The chemical problem posed by this site, on a cystatin domain-containing protein from Clupeoidei, was its mixed surface. Aliphatic and aromatic side chains lay among polar and charged groups, spread over helices, strands and loops. Covering such a surface displaces water from all of them, which tends to be favorable for hydrocarbon but costly for any polar group left without a partner.

The target sequence was: MALWVTMLLTLLSVCQIAPGEGAVEEKKMGGWNPLDPESQQVQEVAKEAVDRFSMKANSPNYFRLVHVTSASAQVTNAIHYKIIATIGETKCSKSEHVDLKKCEMGKERKQCDFEVTYSLNSVKPQVKSRCR

The starting design, a helical minibinder of 63 residues, was: NEFYDALQRISKNPGARRILLYLLRFLRKAKDPDEREEIIQMIIQFLRYVAANAEADDDEDHQ

Predicted complex (target, then binder):
Amino acid sequence: MALWVTMLLTLLSVCQIAPGEGAVEEKKMGGWNPLDPESQQVQEVAKEAVDRFSMKANSPNYFRLVHVTSASAQVTNAIHYKIIATIGETKCSKSEHVDLKKCEMGKERKQCDFEVTYSLNSVKPQVKSRCR
Amino acid sequence: NEFYDALQRISKNPGARRILLYLLRFLRKAKDPDEREEIIQMIIQFLRYVAANAEADDDEDHQ
Repeated sequence: MALWVTMLLTLLSVCQIAPGEGAVEEKKMGGWNPLDPESQQVQEVAKEAVDRFSMKANSPNYFRLVHVTSASAQVTNAIHYKIIATIGETKCSKSEHVDLKKCEMGKERKQCDFEVTYSLNSVKPQVKSRCR
Repeated sequence: NEFYDALQRISKNPGARRILLYLLRFLRKAKDPDEREEIIQMIIQFLRYVAANAEADDDEDHQ
């Protein structure tokens, strides 16, 4: 058994966390739970979604995450995220190897709905985007 | 015990291991107590789902 699995088992046993705990019972299995837009989890998922959108977009320039408006997650046999965010087109060309953090931002902004899914069947998450 | 069975099936399933390790990585990085609690609840929900579907995963291994 892998060390991290053993450590998780030990943690659950020590904390006496079991199926049906009152706090856990208050959350519905498979339901959508809101997440803090500023959390590290949400920021990392949003950046992944923007990178995927940026590479598929018709624009010759990279896009970068500007602001996350809202986020939620649904946990089943996969992790599903719904993220509403504002992204911005940068002045850096996709034809160049650049550090996006140093790219000057243009004026173009888009409001995007991202659906990101981490599944059992794929190493890479699936990203669906609808931007306007 | 159902959690033990789920953990053993996770150790055999690379996709399930990846998802659990993904969540544990966020838990390790999170400093805010509210964010840590959210991630712990996500881990518990995932383990419960895997436990509920453990029998189906074994049947697929026979193909």

All structures and binding effects described here came from computation, and none was measured. Each step mutated the reference, meaning the best design up to that point, and was judged against it. Mutations always refer to the binder.

The first step, Q8D+I43P+Q45A, was predicted to bind much worse. In the reference, Gln8 on helix 1 had no stable partner, while on helix 3 Ile43 grazed target Leu8 and Gln45 rested against target Val75. The variant could not be placed reliably on the target. Proline lacks the backbone NH needed for helical hydrogen bonding, so damage to helix 3 was a plausible cause, although the three mutations were not separated.

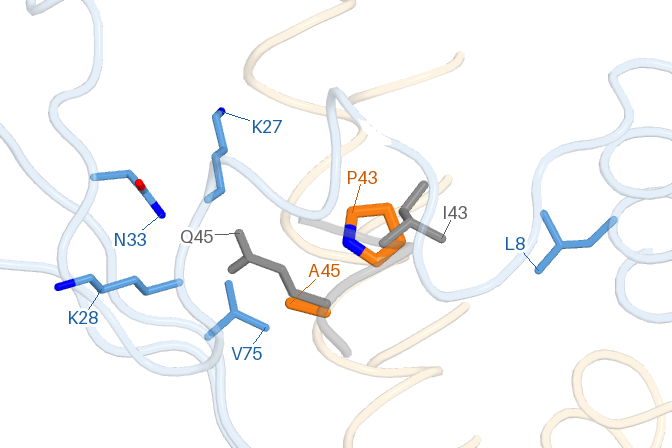
Q45A and I43P are laid onto the reference pose near target Leu8, Asn33 and Val75, with old side chains in gray, new ones in orange and target residues in blue. The close-ups each come from a single predicted structure, whose polar contacts are dashed; the text counts only contacts that most of the models share.

D34K, in step 2, left predicted binding about the same. This helix 3 position made no lasting contact as either aspartate or lysine, which probably explained why reversing its charge mattered so little. The starting design remained the reference.

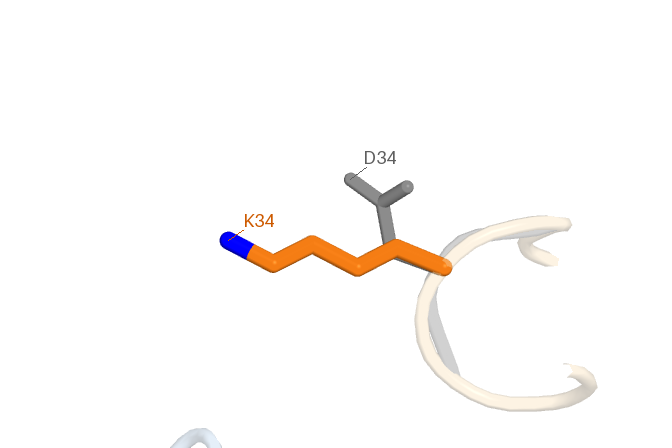
D34K is shown with the old binder laid onto the new pose and no target residue near enough to draw.

Step 3 combined F46S+R48W+Y49L and gave a large predicted loss. All three sites were on helix 3, where Phe46 had lain against target Val75 and Asn77, Arg48 against target Pro19 and Met29, and Tyr49 against target Thr76 and Asn77. No dependable complex emerged for the variant. Removing two aromatic rings from one patch may have left too little surface to cover it, though the new tryptophan could also have contributed.

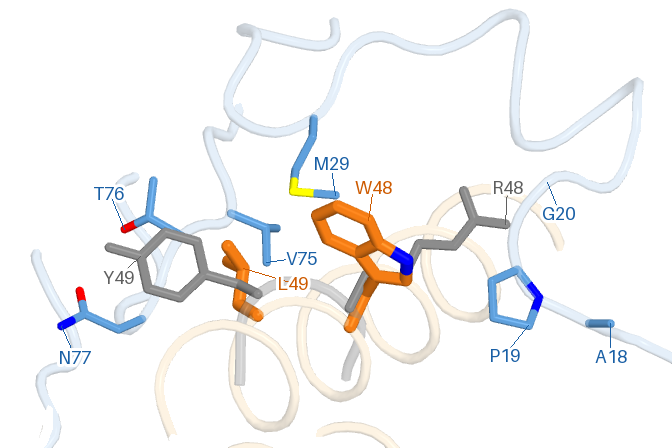
R48W and Y49L are overlaid on the reference pose beside target Pro19, Met29, Thr76 and Asn77.

With Y4W+R18S+I19M, step 4 was predicted to bind far worse. The binder's Tyr4 had no regular partner. On helix 2, however, Arg18 had hydrogen-bonded to the backbone of target Ser122 and touched Val123, and Ile19 had nestled among target Ile79, Ser119 and Leu120. Serine lacks arginine's reach and methionine is more flexible than isoleucine, so the hold on this loop may have loosened. The variant's placement was too uncertain to check that idea.

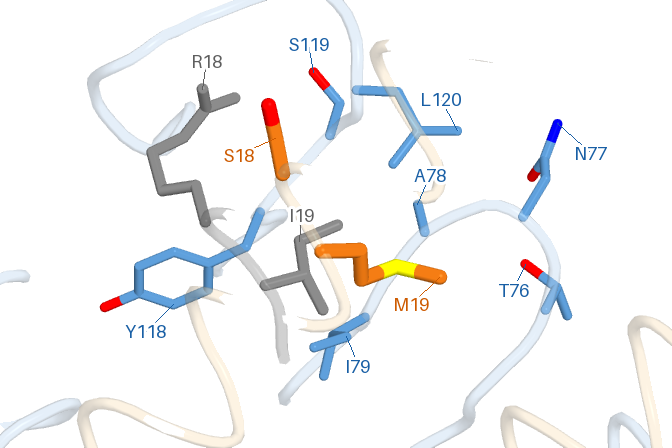
I19M and R18S appear with target Ile79, Tyr118, Ser119 and Leu120.

Step 5, Y4E+D34K+F46Y, produced a predicted gain. The binder's Tyr46 kept phenylalanine's contacts with target Val75 and Asn77 and added Thr76. Its Glu4 only brushed target Leu9, its Lys34 stayed out of contact, and its unchanged Gln45 gained a hydrogen bond to target Asn33. A ring tipped with a hydroxyl seemed well suited to a patch where valine adjoined polar residues. Still, although D34K alone had been neutral, the effect of F46Y could not be separated from that of Y4E. All three mutations entered the reference.

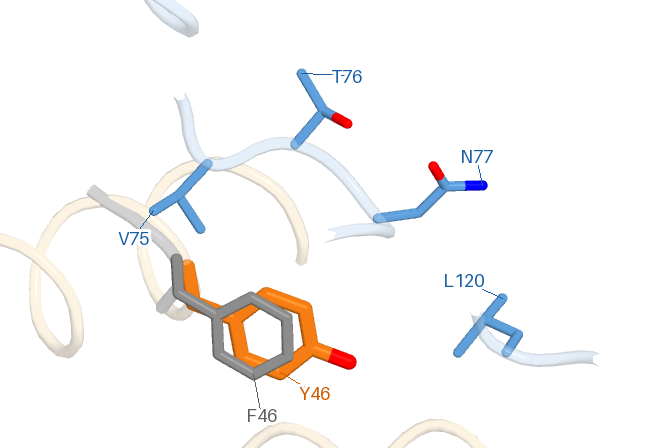
F46Y is shown beside target Val75, Thr76 and Asn77.

I40T, in step 6, was predicted to bind better. Ile40 on helix 3 had leaned on target Cys15, whereas the smaller, more polar threonine had no persistent contact. Meanwhile, the binder's Gln45 gained a hydrogen bond to the backbone of target Val75. The helix may have settled differently once the isoleucine was gone, but the local contacts did not explain the gain. Thr40 was carried forward.

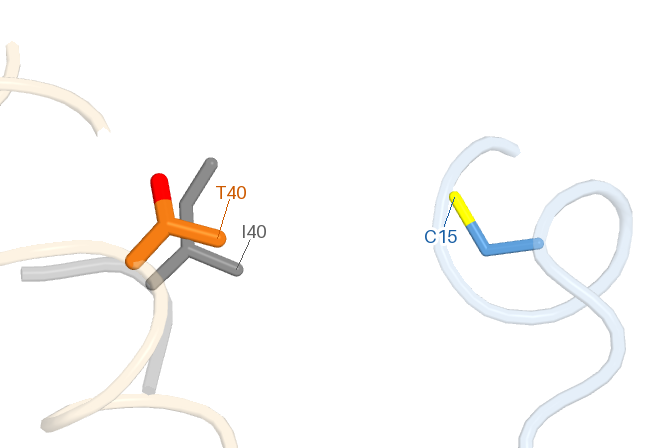
I40T is shown with target Cys15.

Step 7 introduced E4M+R28W+Y49Q, at a large predicted loss. Binder positions 4 and 28 had no sustained contact before or after. Gln49 retained target Thr76 but lost the tyrosine's contact with Asn77. Nearby, the binder's Tyr46 parted from target Thr76, and its Gln45 lost the bond to the Val75 backbone. These clustered changes pointed to the missing ring at position 49, without proving it responsible.

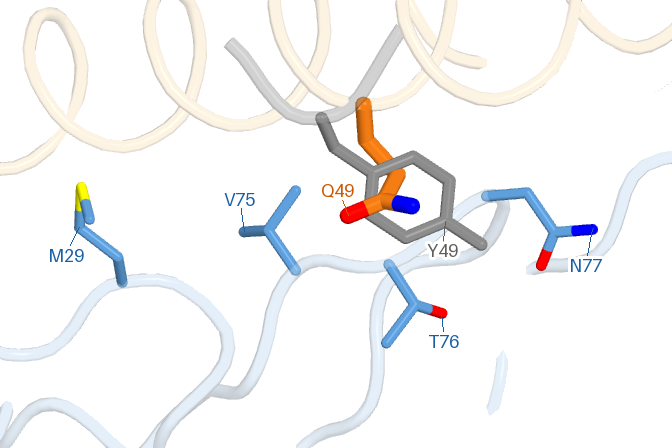
Y49Q appears among target Met29, Val75, Thr76 and Asn77.

The single mutation M42E, in step 8, was predicted to bind much worse. Met42 had reached from helix 3 into a largely nonpolar site formed by target Gln41, Ala73, Val75 and Tyr81. With glutamate there, no convincing bound arrangement was found. The likely reason was the cost of stripping water from a carboxylate where none of these neighbors offered a positive charge.

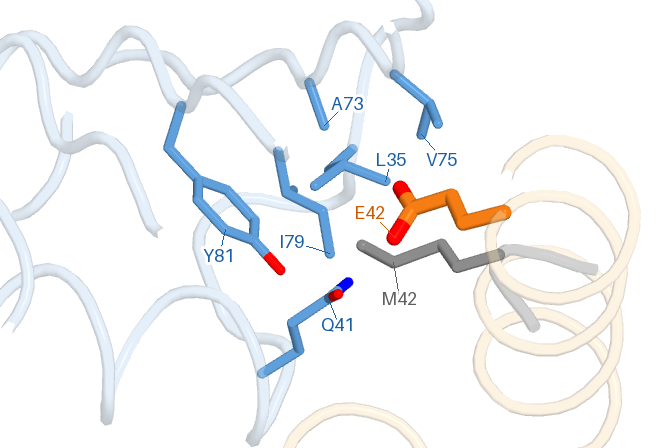
M42E is shown with target Gln41, Ala73, Val75 and Tyr81.

Q8E+E35D+Y46F brought a large predicted loss in step 9. Glu35 on helix 3 had hydrogen-bonded to the backbone of target Gln40 and Gln41. Aspartate, shorter by one methylene, lost those bonds and sat near the like charge of target Asp36. The binder's Phe46 kept target Val75 but not Thr76, and its Glu8 gave up a faint contact with target Met1. The change at position 35 offered the clearest chemical explanation, though the others may have added to it.

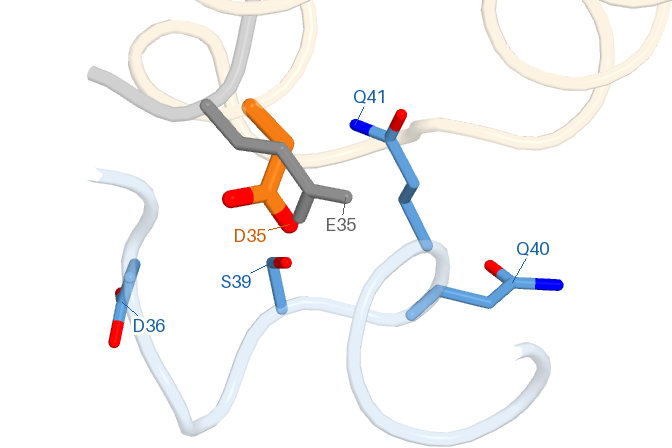
E35D is drawn beside target Asp36, Ser39, Gln40 and Gln41.

Step 10, E2K+F3A+A16H, was predicted to bind worse. Near the binder's N-terminus, Ala3 hardly reached target Leu12, on which phenylalanine had rested, and Lys2 lost glutamate's light contacts with target Gln16 and Pro19. His16 on helix 2 met target Leu120 more fully than alanine had, but the binder's Met42 lost target Ala73 and its Gln45 lost the bond to Val75. The added contacts apparently did not make up for those removed.

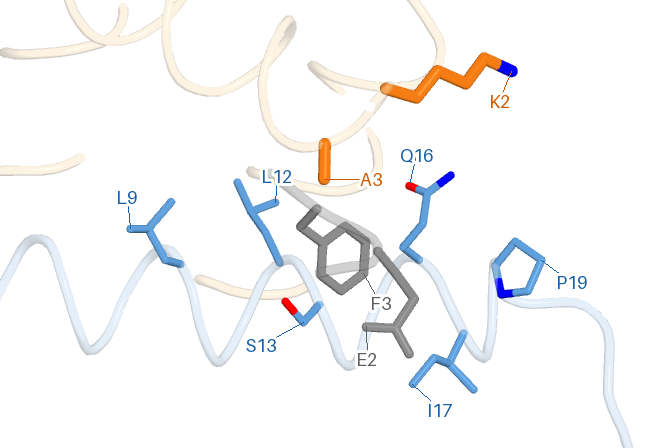
F3A and E2K appear with target Leu12, Gln16 and Pro19.

For E38M+M42F+I43W, in step 11, the predicted loss was large. Along helix 3, Glu38 had touched target Leu35, Met42 had occupied the site by target Val75 and Tyr81, and Ile43 had skimmed target Leu8. The variant had no trustworthy pose. Two adjacent bulky rings may have crowded the interface or the binder's own core, but no single mutation could be blamed.

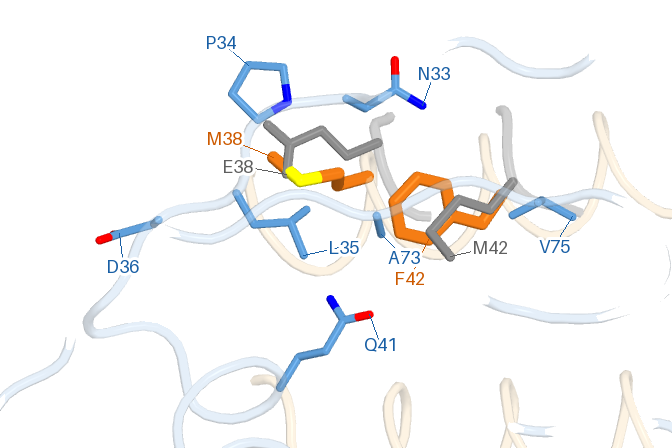
M42F and E38M are shown near target Leu35, Gln41, Ala73 and Val75.

Step 12 made R48W on its own, and the variant was predicted to bind worse. The binder's Arg48 had only glancing contacts with target Ile17 and Ala23, while tryptophan settled against target Val24. Other contacts were traded: the binder's Arg18 regained its bond to target Ser122, for example, but its Leu7 left target Leu9 and its Gln45 lost the bond to Val75. A new hydrophobic contact was thus no guarantee of a better interface overall.

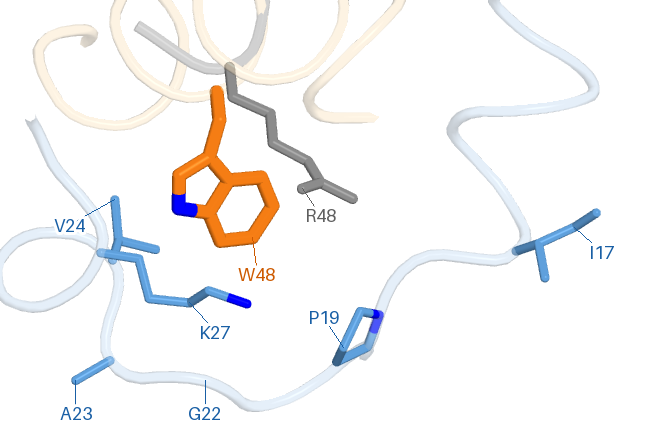
R48W is drawn with target Ile17, Ala23 and Val24.

Y22L, in step 13, yielded a predicted gain. Tyr22 on helix 2 had contacted target Ile79 and Tyr118 and hydrogen-bonded to the latter. Leucine kept only the nonpolar contact with Tyr118. Along the same helix, however, Arg18 bonded to the backbone of target Ser122, Ile19 reached target Ser119, and Leu24 met target Leu8. On helix 3, Gln45 lost its hydrogen bonds and Tyr46 lost target Thr76. The smaller side chain may have let helix 2 seat more snugly, outweighing those losses. This variant became the reference.

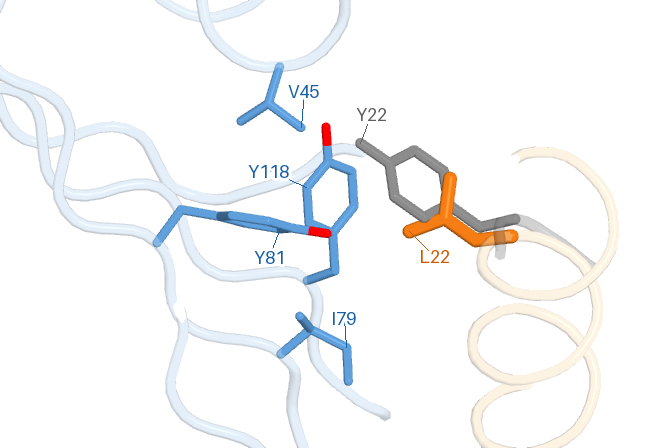
Y22L appears among target Val45, Ile79, Tyr81 and Tyr118.

Step 14, F3Y, made no appreciable difference to predicted binding. Phe3 on helix 1 was by then only just touching target Leu12, and tyrosine had no steady partner. Contacts appeared elsewhere, including one between binder Leu20 and target Trp4, but brought no evident benefit, and the mutation was not kept.

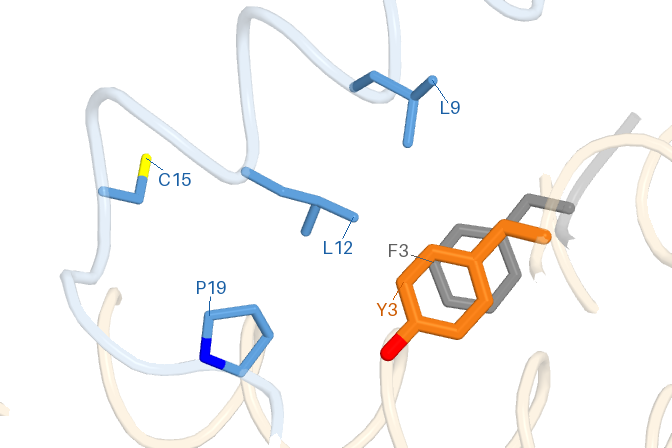
F3Y is shown with target Leu9, Leu12, Cys15 and Pro19.

R28K was predicted to be neutral in step 15. Neither side chain engaged the target from this helix 2 position, and the positive charge was conserved. The binder's Tyr49 lost touch with target Met29 at no apparent cost. The reference stood.

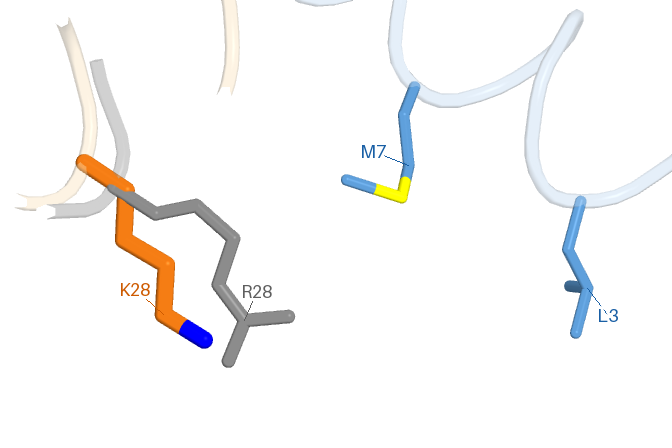
R28K is drawn with target Leu3 and Met7.

After Q45F, in step 16, predicted binding was essentially unchanged. The binder's Gln45 had touched only target Val75, whereas phenylalanine also spread across target Lys27, Lys28 and Met29. Because the binder's Tyr49 lost Met29 at the same time, the ring may partly have exchanged one contact for another. Gln45 was retained.

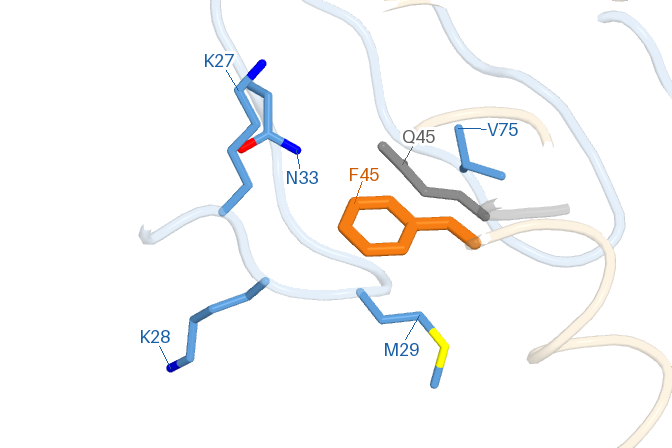
Q45F appears beside target Lys27, Lys28, Met29 and Val75.

Step 17, E35K, was predicted to bind far worse. Lysine stayed against target Ser39 and formed a salt bridge with target Asp36, but the hydrogen bonds to the backbone of Gln40 and Gln41 vanished and the binder shifted. A carboxylate can accept hydrogen bonds from backbone NH groups, and lysine cannot. Together with the aspartate in step 9, this suggested that the site called for both an acceptor and glutamate's reach.

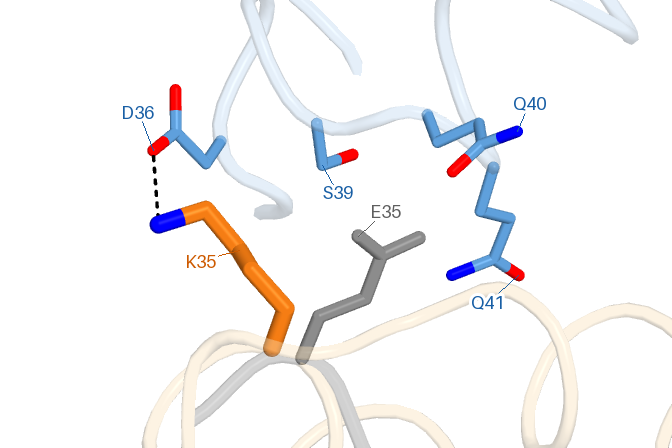
E35K is shown with target Asp36, Ser39, Gln40 and Gln41.

K29R, in step 18, gave neither a clear predicted gain nor a loss. Arginine preserved the salt bridge that lysine had made from helix 2 to target Glu44, so either cation seemed adequate. Lys29 stayed.

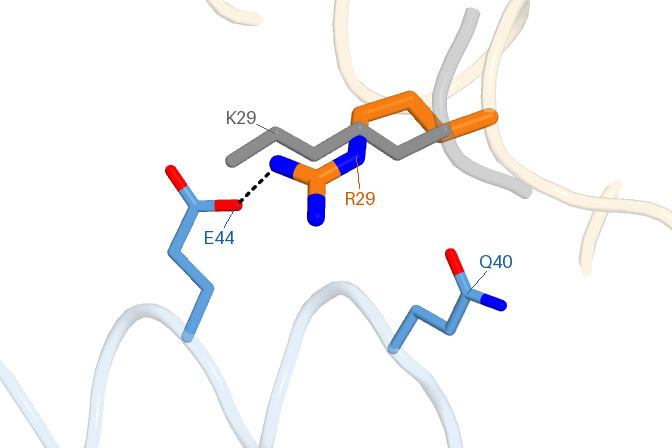
K29R is drawn beside target Gln40 and Glu44.

The best design was therefore the one from step 13, which carried Y4E+Y22L+D34K+I40T+F46Y. It was predicted to bind far better than the start, with a confidently modelled interface.

Its sequence was: NEFEDALQRISKNPGARRILLLLLRFLRKAKDPKEREEITQMIIQYLRYVAANAEADDDEDHQ

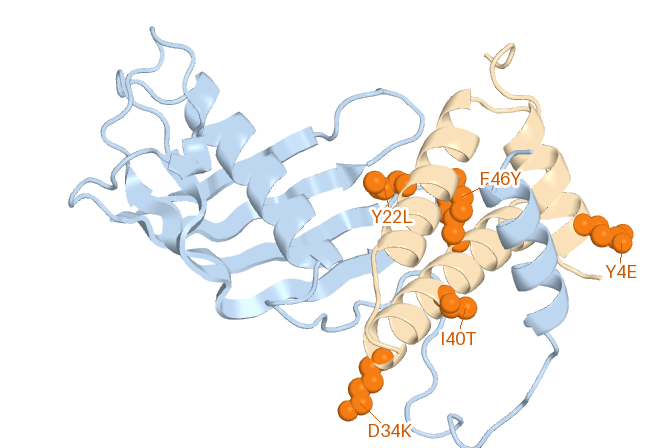
The whole final complex is shown with the target in pale blue, the binder in pale orange and the side chains that differ from the start as orange spheres.

Overall, the predictions favored a binder that engaged this target mainly through helices 2 and 3. Single mutations gave the clearest evidence for glutamate at binder position 35, bonded to the backbone of target Gln40 and Gln41, and for an uncharged side chain such as methionine at 42, against target Val75 and Tyr81. They also favored leucine over tyrosine at 22, beside target Tyr118, and threonine over isoleucine at 40. Either lysine or arginine served at 29, opposite target Glu44. Less directly, combined mutations supported tyrosines at 46 and 49 over target Val75 to Asn77, and the binder's Arg18 and Ile19 along the target loop from Ser119 to Val123.

The predictions disfavored a negative charge at binder position 42, a positive one at 35 and tryptophan at 48. They probably also argued against shortening Glu35, putting proline in helix 3 or crowding its middle with large rings. Extra contacts at the edges earned little, and the designs that fared best kept the nonpolar center covered and the target's backbone paired with Glu35.